# Reading a nanobody interface on a MoaD/ThiS family protein

The target is a MoaD/ThiS family protein from Nitrospira, possibly one domain of a longer chain. The nanobody covers one face of it: a greasy patch on neighbouring strands, a rim of positive charge, and a glycine-rich loop with a single exposed phenylalanine. Every structure here is modelled, and every effect is judged from how a structure prediction model rates the interface; nothing has been measured, and whether any of these designs binds is unknown.

Target sequence: MVTIELLGQLQTVDGERDVAVELTAPVSVRQVIQRQGIQLRHLLQLIREKKVLVTINKKIASDDSLVHDGDAIRLVGHDGFGGSGLGPTHS

Starting nanobody: QVQLVESGGGLVQAGGSLRLSCAASRRTSDIIRMAWFRQAPGKEREFVAKINWLSGSTTYGDSVKGRFTISRDKGKNTVYLQMDSLKPEDTAVYYCAAKIYDENNDENPIGDYWGQGTQVTVSS

In silico complex, binder last:
């Protein structure tokens, strides 16, 4: 069982944030996403645009990284910089 | 908690150069991206440059292309901004920003951090 957690406003098309995947042989993160079809296909473009951090077992990885049975994948959406109202003189 | 510490600002004549530095105050290997922004009096904060931490890929604002260069030293968790051919219009407070991954924050694993800024003044 491989788990995929979606964070940073990412969801499946149906609005879910957790996906479980059966894996019979190691494949790349990209292939795991592709196998989920329409539910996750939109994420492939966001990954190409550098808008998604890929982690495996809490360590930074990439869409080319190999996934093994039992791995926990997190896909974390991120965009521009926040917190801009806390300039140099603000507590 | 991560703090960004900027240095290298100051007063310089037009046509001159300055190099800004920004170091993360805590050692971390989980920097995703660092960037420079600037804000002149009475104006909105403006994007200057960014660098993706692992790949080294860079992007520049149109007003600084060809004159400014962003770089990083991964071993020191430090980003640099080399500013050449400076103009009075470059006068601003320059802010460092970083996106940093925290593997121990399950709910919000990517944090945005801002430095306090460093003044750059370009005299004619």
């Amino acid at each position: 069982m491989v788990t995929i957690e979606l964070l940073g406003q990412l969801q499946t098309v149906d609005g879910e944030r957790d996906v479980a995947v059966e894996l019979t042989a190691p494949v790349s993160v990209r292939q795991v996403i592709q196998r989920q079809g329409i539910q996750l296909r939109h994420l492939l473009q966001l990954i190409r645009e550098k808008k998604v951090l890929v982690t495996i077992n809490k360590k930074i990885a990439s869409d080319d990284s190999l996934v093994h049975d039992g791995d926990a994948i997190r896909l974390v959406g991120h965009d521009g910089f926040g917190g801009s109202g806390l300039g140099p003189t603000h507590s | 908690q991560v703090q960004l510490v900027e240095s290298g600002g100051g007063l310089v004549q037009a046509g001159g150069s300055l190099r800004l530095s920004c170091a993360a105050s805590r050692r971390t290997s989980d920097i995703i991206r660092m960037a420079w922004f600037r804000q002149a009096p009475g104006k909105e904060r403006e994007f200057v440059a960014k660098i993706n931490w692992l790949s080294g890929s860079t992007t520049y604002g149109d007003s600084v292309k060809g004159r400014f260069t962003i770089s990083r030293d991964k071993g020191k968790n430090t980003v640099y901004l080399q500013m050449d051919s400076l103009k009075p219009e470059d006068t601003a407070v320059y802010y460092c920003a970083a996106k940093i991954y925290d593997e121990n924050n399950d709910e919000n694993p990517i944090g945005d951090y801002w430095g306090q800024g460093t003044q750059v003044t370009v005299s004619s």

Numbering runs sequentially along each chain, so it differs from standard antibody schemes. On the target, L7, L53 and V76 form the greasy patch, K58, K59 and R74 supply the charge, and F81 stands out from the loop. In the starting model, the binder's A35, F37, A97, K99, D112 and W114 surround F81. Its third CDR loop covers the rest: Y101, P109 and I110 lie over the strands, while E103 and D106 pair with K59 and K58.

1. The first mutant carries Y101->L. The binder's Y101 lies against the target's L53, T55, K58 and I60, and its side chain hydrogen-bonds to the backbone of K58 and to R74. The mutation is expected to hurt, so the starting design remains the best design so far. The model no longer settles on a placement for the binder. Leucine is greasy but has neither ring nor hydroxyl, which probably leaves this spot underfilled and the hydrogen bonds unmade.

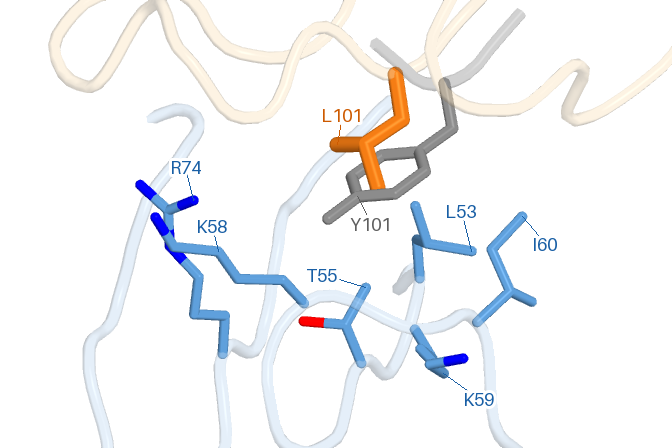
Y101->L in close-up, old side chain gray and new one orange, with target residues L53, T55, K58, K59, I60 and R74 in blue. Here and below, any dashes link polar atoms that lie close in one sampled model; the text counts only contacts that most of the models share.

2. This mutant combines R33->E, Y101->F and D112->I. R33 only grazes the target near K50 and F81, Y101 makes the contacts just described, and D112 touches F81 and hydrogen-bonds to the backbone of G82. Computed binding stays about level, and the mutant is not carried forward. The binder shifts: E33 now hydrogen-bonds to F81's backbone, F101 keeps its packing but loses both hydrogen bonds, and I112 keeps only F81. Gains and losses may offset each other, but the three effects can't be separated.

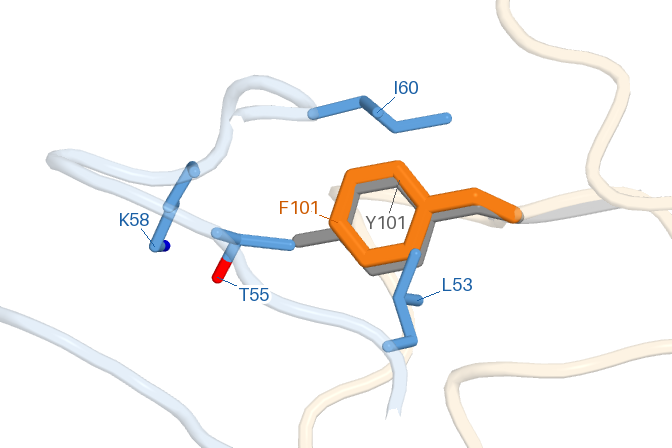
Y101->F, with the old binder laid onto the new pose, beside target residues L53, T55, K58 and I60.

3. Here the only mutation is R33->Q, at the same first-loop position grazing the target's K50, H78, D79 and F81. The predicted effect is positive, and this mutant becomes the best design so far. Q33 rests against F81, although the binder's K99 gives up a hydrogen bond to G80's backbone. A likely reason is charge: glutamine removes a positive group from the neighbourhood of the target's K50.

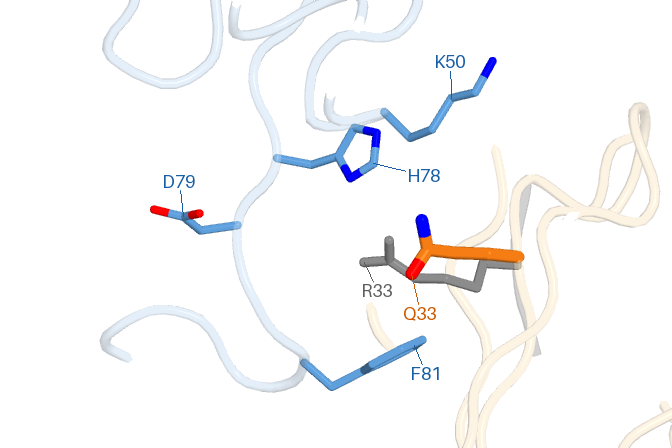
R33->Q beside target residues K50, H78, D79 and F81.

4. Two mutations come together, A98->V and D106->K. A98 merely brushes F81, while D106 now forms salt bridges with both K58 and R74 of the target. The pair is predicted to diminish binding severely, and the best design so far stands. No dependable placement emerges. Putting lysine where an acid faced two positive residues invites repulsion, a plausible cause, though A98->V could also contribute.

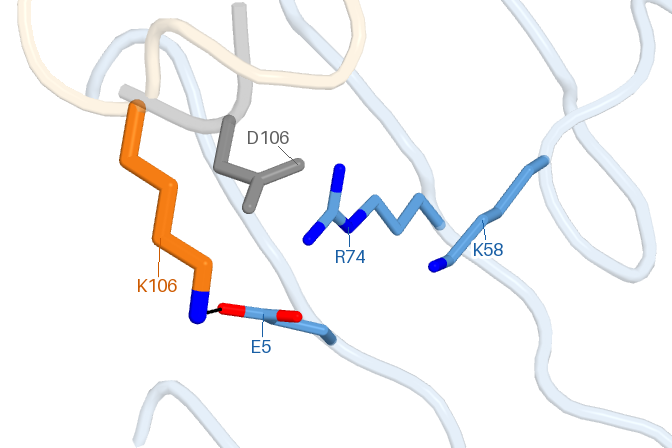
D106->K beside target residues E5, K58 and R74.

5. I110->W changes a residue in the middle of the greasy patch, where I110 packs against the target's L53, V76 and H78. A large predicted loss follows, and the mutation is dropped. The modelled complex loses its definition. Tryptophan is also greasy, so bulk is the likelier problem: it may simply be too large for the space isoleucine fills.

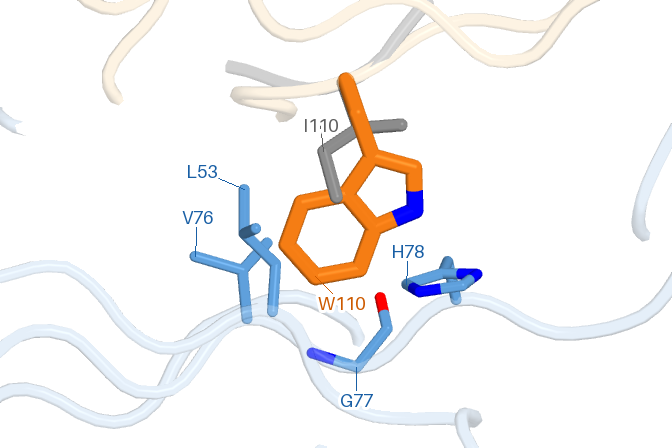
I110->W, laid onto the earlier design's pose, beside target residues L53, V76, G77 and H78.

6. This mutant joins D106->T, P109->V and D112->G. D106 bridges to K58 and R74, P109 covers L7 and V76, and D112 hydrogen-bonds to G82's backbone. Computed binding goes down sharply, leaving the best design so far unchanged, and the binder has no reliable position in the model. Two acids disappear at once, which probably costs polar contacts, but the share of each mutation is unknown.

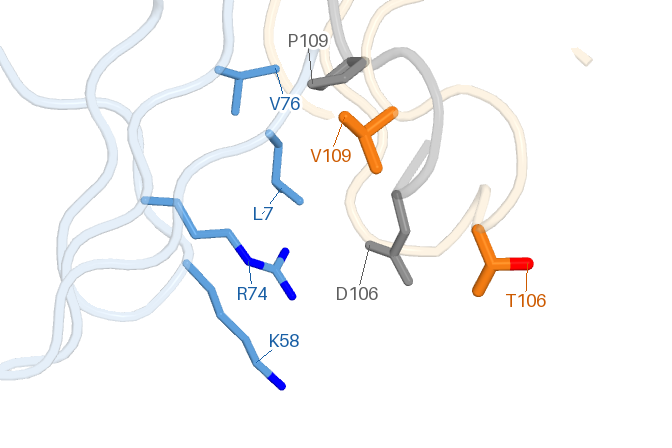
P109->V and D106->T beside target residues L7, K58, R74 and V76.

7. Y101->F, D106->N and I110->V are tested as a set. They alter the tyrosine over L53, T55, K58 and I60, the acid facing K58 and R74, and the isoleucine on L53, V76 and H78. The set is expected to hurt badly and goes no further. Its interface is left unresolved. Each replacement is close in shape to the original, yet together they remove a hydroxyl, a charge and some greasy bulk, which may add up.

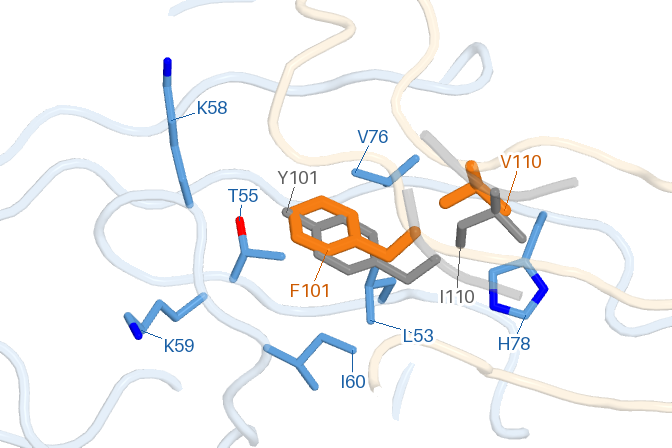
Y101->F and I110->V beside target residues L53, T55, K58, K59, I60, V76 and H78.

8. D30->Y sits at the edge of the interface, where D30 touches only the target's I60. The predicted effect is essentially nil, and the best design so far keeps its place. Y30 still touches I60 and nothing more. Elsewhere, the binder's N52 meets the target's K50, and K99 regains its hydrogen bond to G80's backbone. A greasy ring suits I60, but this peripheral contact probably carries little weight.

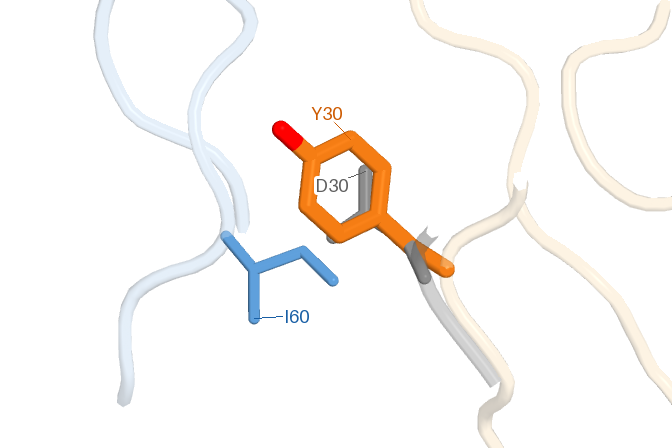
D30->Y beside target residue I60.

9. D112->F replaces an acid whose side chain hydrogen-bonds to the backbone of the target's G82. This brings a predicted loss, and the mutation is not kept. F112 packs on F81, and K99 picks up hydrogen bonds to H78 and to G80's backbone, so the model does gain contacts. They evidently don't compensate; the missing bond to G82, which phenylalanine's side chain cannot make, is one possible reason.

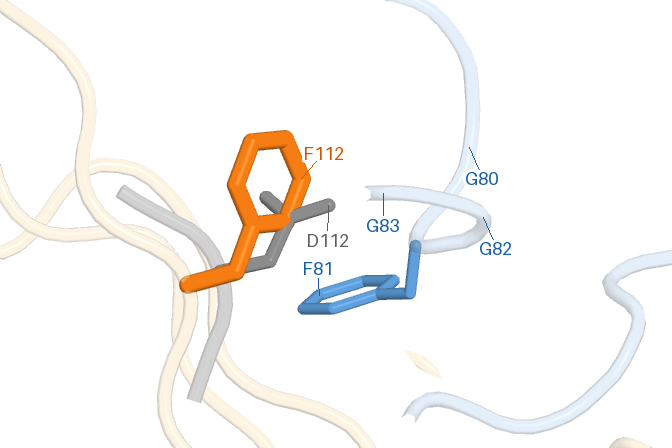
D112->F beside target residues G80, F81, G82 and G83.

10. E103->P and D106->K together remove two acids: E103 pairs with the target's K59, and D106 with K58 and R74. Computed binding goes down, and the pair is set aside. P103 rests on K58, while K106 hardly meets L7 and R74. Q33 and the binder's K50 both gain hydrogen bonds to F81's backbone, but the lost charge pairing along the positive rim probably outweighs them.

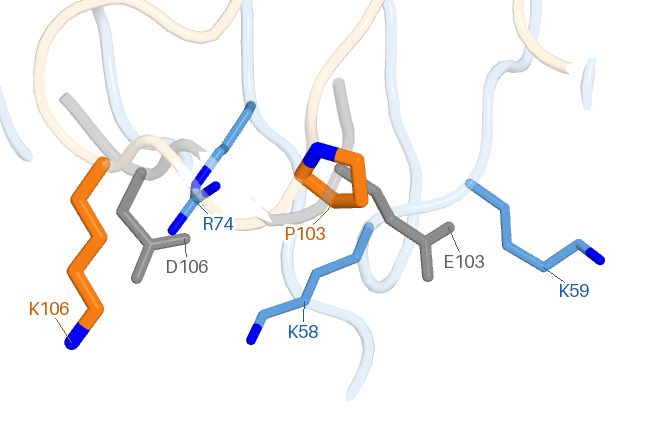
E103->P and D106->K beside target residues K58, K59 and R74.

11. A35->V, D106->N and I110->H touch three regions: A35 lies against F81, D106 faces K58 and R74, and I110 packs on L53, V76 and H78. The trio is predicted to weaken binding greatly, so the best design so far is unchanged. The model finds no trustworthy pose. Histidine is more polar than isoleucine and may suit the greasy patch poorly, though the other two mutations may share the blame.

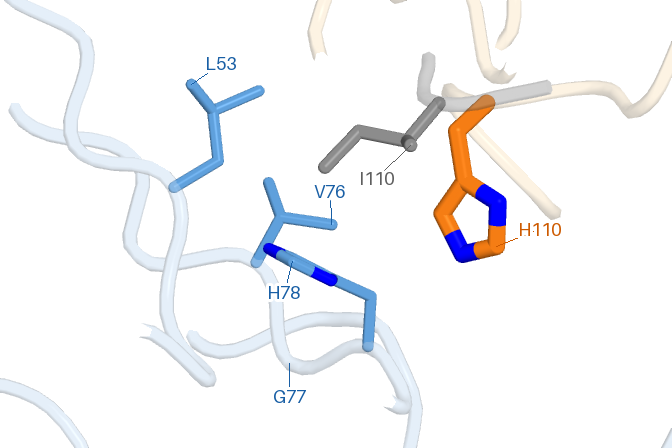
I110->H beside target residues L53, V76, G77 and H78.

12. Y101->D and P109->T both fall over the strands, Y101 on L53, T55, K58 and I60 with its hydrogen bonds to K58 and R74, P109 on L7 and V76. A steep predicted loss rules the mutant out. Its binding position is undefined. Both replacements are more polar than a largely greasy surface seems to favor, but the pair doesn't show which matters more.

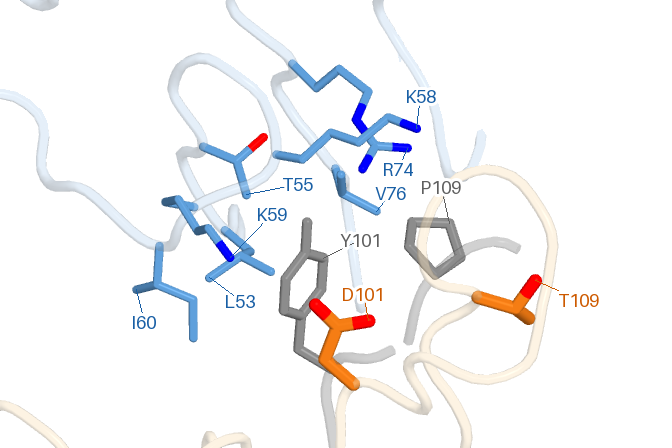
Y101->D and P109->T, laid onto the earlier design's pose, beside target residues L53, T55, K58, K59, I60, R74 and V76.

13. I32->V trims a first-loop residue that packs on the target's L53. It makes no real difference to computed binding, and the best design so far stays in place. V32 still covers L53 and also meets H78, while K99 regains its hydrogen bond to G80's backbone. Valine is slightly smaller but just as greasy, which probably explains the tolerance.

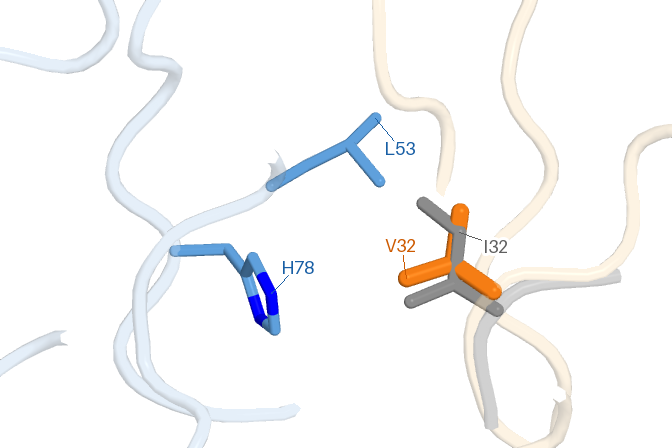
I32->V beside target residues L53 and H78.

14. Q33->E, A98->V and D106->K are introduced together. Q33 rests on F81, A98 brushes it, and D106 bridges to K58 and R74. The predicted effect is positive, and this mutant becomes the best design so far. The binder shifts: E33 hydrogen-bonds to F81's backbone, as does the binder's K50, and K106 bridges to the target's E5 and packs on L7, despite sitting near the like-charged R74. Y101 loses its contacts with K58. Mutant 4 had the same A98->V and D106->K with Q33 and fared far worse, so E33 appears decisive in this company, perhaps by helping to hold the new pose.

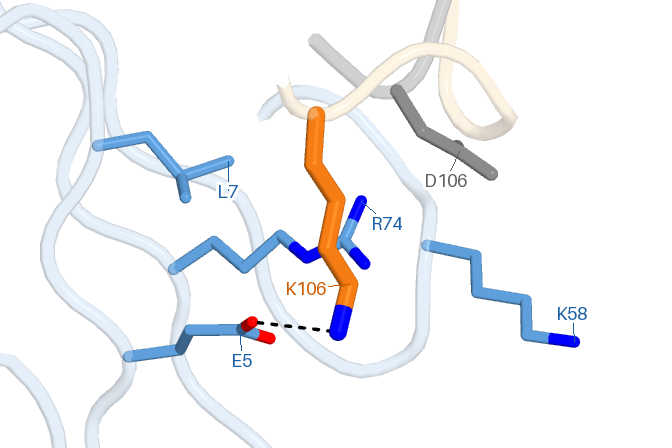
D106->K beside target residues E5, L7, K58 and R74.

15. E33->P replaces the glutamate that packs on F81 and hydrogen-bonds to its backbone. Binding is predicted to drop heavily, and E33 stays. The placement falls apart in the model. Losing the hydrogen bond may not be the whole story, since Q33 did well without it in mutant 3; proline's rigid ring, which restricts the loop's backbone, is a likelier cause.

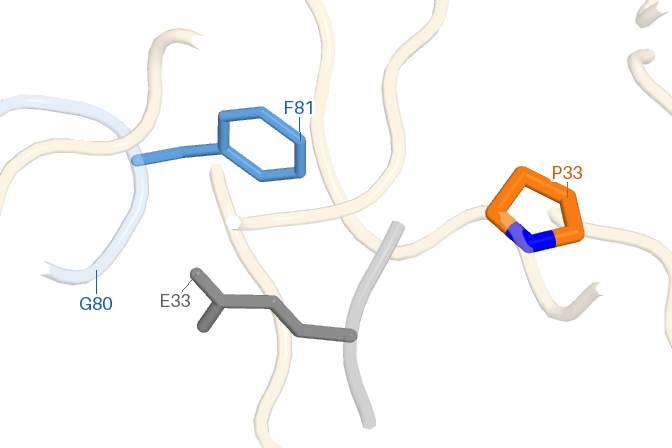
E33->P, laid onto the earlier design's pose, beside target residues G80 and F81.

16. I32->V and E103->P come as a pair. I32 packs on L53; E103, in the shifted pose, touches K58, bridges to R74 and also hydrogen-bonds to R74 through its own backbone. The pair is predicted to boost binding and becomes the best design so far. V32 keeps L53, and P103 keeps K58 and the backbone hydrogen bond but loses the salt bridge. These contacts don't explain the gain, and the two contributions remain unseparated.

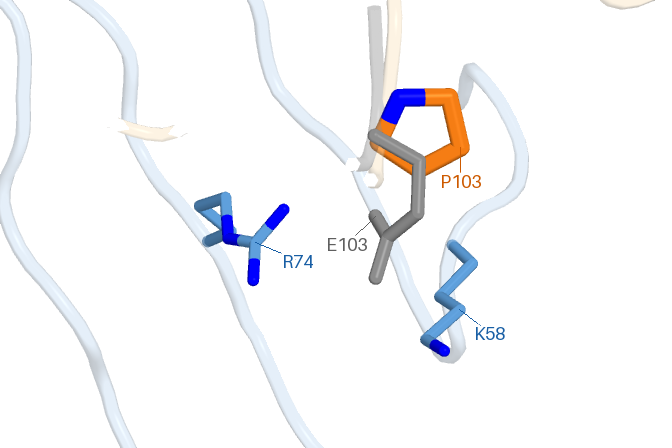
E103->P beside target residues K58 and R74.

17. I31->D, Y101->T and K106->S are combined. I31 barely reaches I60, Y101 covers L53, T55 and I60 and hydrogen-bonds to R74, and K106 bridges to E5 and packs on L7 and R74. Computed binding falls a long way, and none of the three is kept. The complex has no convincing pose. Threonine and serine are much smaller than the residues they replace, so lost coverage is a reasonable suspicion.

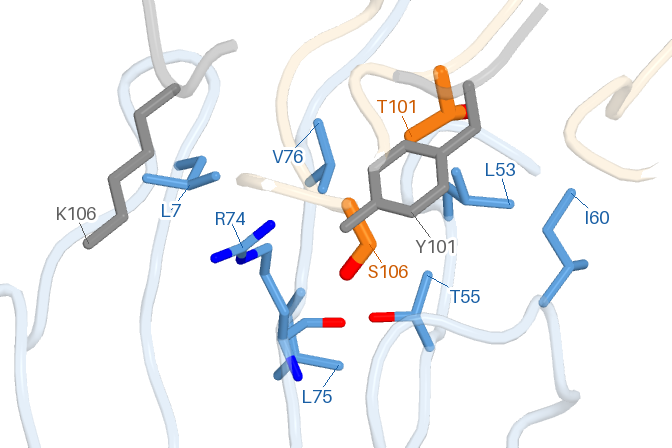
Y101->T and K106->S, laid onto the earlier design's pose, beside target residues L7, L53, T55, I60, R74, L75 and V76.

18. This mutant carries L54->F, K99->T and I110->E. L54 packs on the target's A61, K99 on G80 and F81, and I110 on L53, V76 and H78. The trio is expected to hurt badly, so the best design so far stands. F54 actually spreads over I60, A61 and S62, but T99 keeps only F81, and E110 holds H78 while abandoning L53 and V76. A charged side chain in a greasy patch is the likeliest culprit, though not an isolated one.

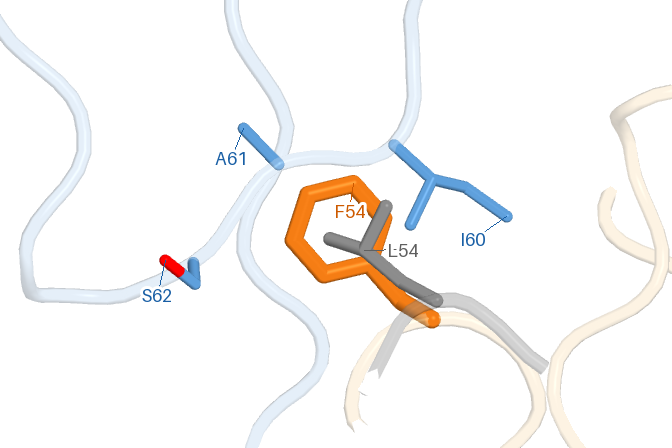
L54->F beside target residues I60, A61 and S62.

The overall best is therefore mutant 16, which differs from the start by I32->V, R33->E, A98->V, E103->P and D106->K, and is predicted to bind far better.

Final nanobody: QVQLVESGGGLVQAGGSLRLSCAASRRTSDIVEMAWFRQAPGKEREFVAKINWLSGSTTYGDSVKGRFTISRDKGKNTVYLQMDSLKPEDTAVYYCAVKIYDPNNKENPIGDYWGQGTQVTVSS

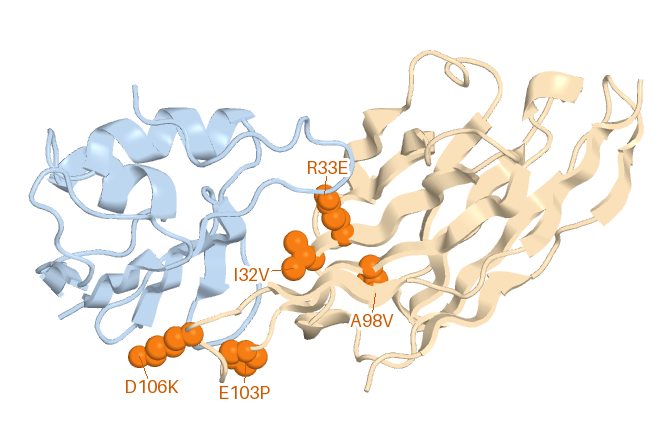
The whole final complex, target pale blue and binder pale orange, with the side chains that differ from the start shown as orange spheres.

What does this target want from a binder? The predictions favor a greasy, well-fitted centre. I110 belongs over L53, V76 and H78: tryptophan alone fares far worse, and valine, histidine and glutamate all appear in mutants with large losses. Position 101 favors a tyrosine; leucine alone hurts, phenylalanine gives mixed results in combinations, and aspartate and threonine occur only in sharply losing ones. P109 looks worth keeping over L7 and V76, though its replacements were never tested alone.

Around F81, position 33 favors a neutral or acidic side chain over arginine, and proline should be avoided. D112 is better than phenylalanine there, while isoleucine was tested only in a neutral trio. Position 32 accepts valine as readily as isoleucine, and position 30 tolerates tyrosine.

Charge depends on the pose. At position 106, an acid suits K58 and R74 in the earlier pose, whereas lysine suits E5 in the shifted one, accompanied by E33. Small or neutral replacements there appear only in losing combinations. Proline at 103 is part of both a losing and a winning pair, so its value depends on its surroundings or its partners. The broader lesson is to match charge to the pose actually adopted, and to keep polar groups out of the greasy centre.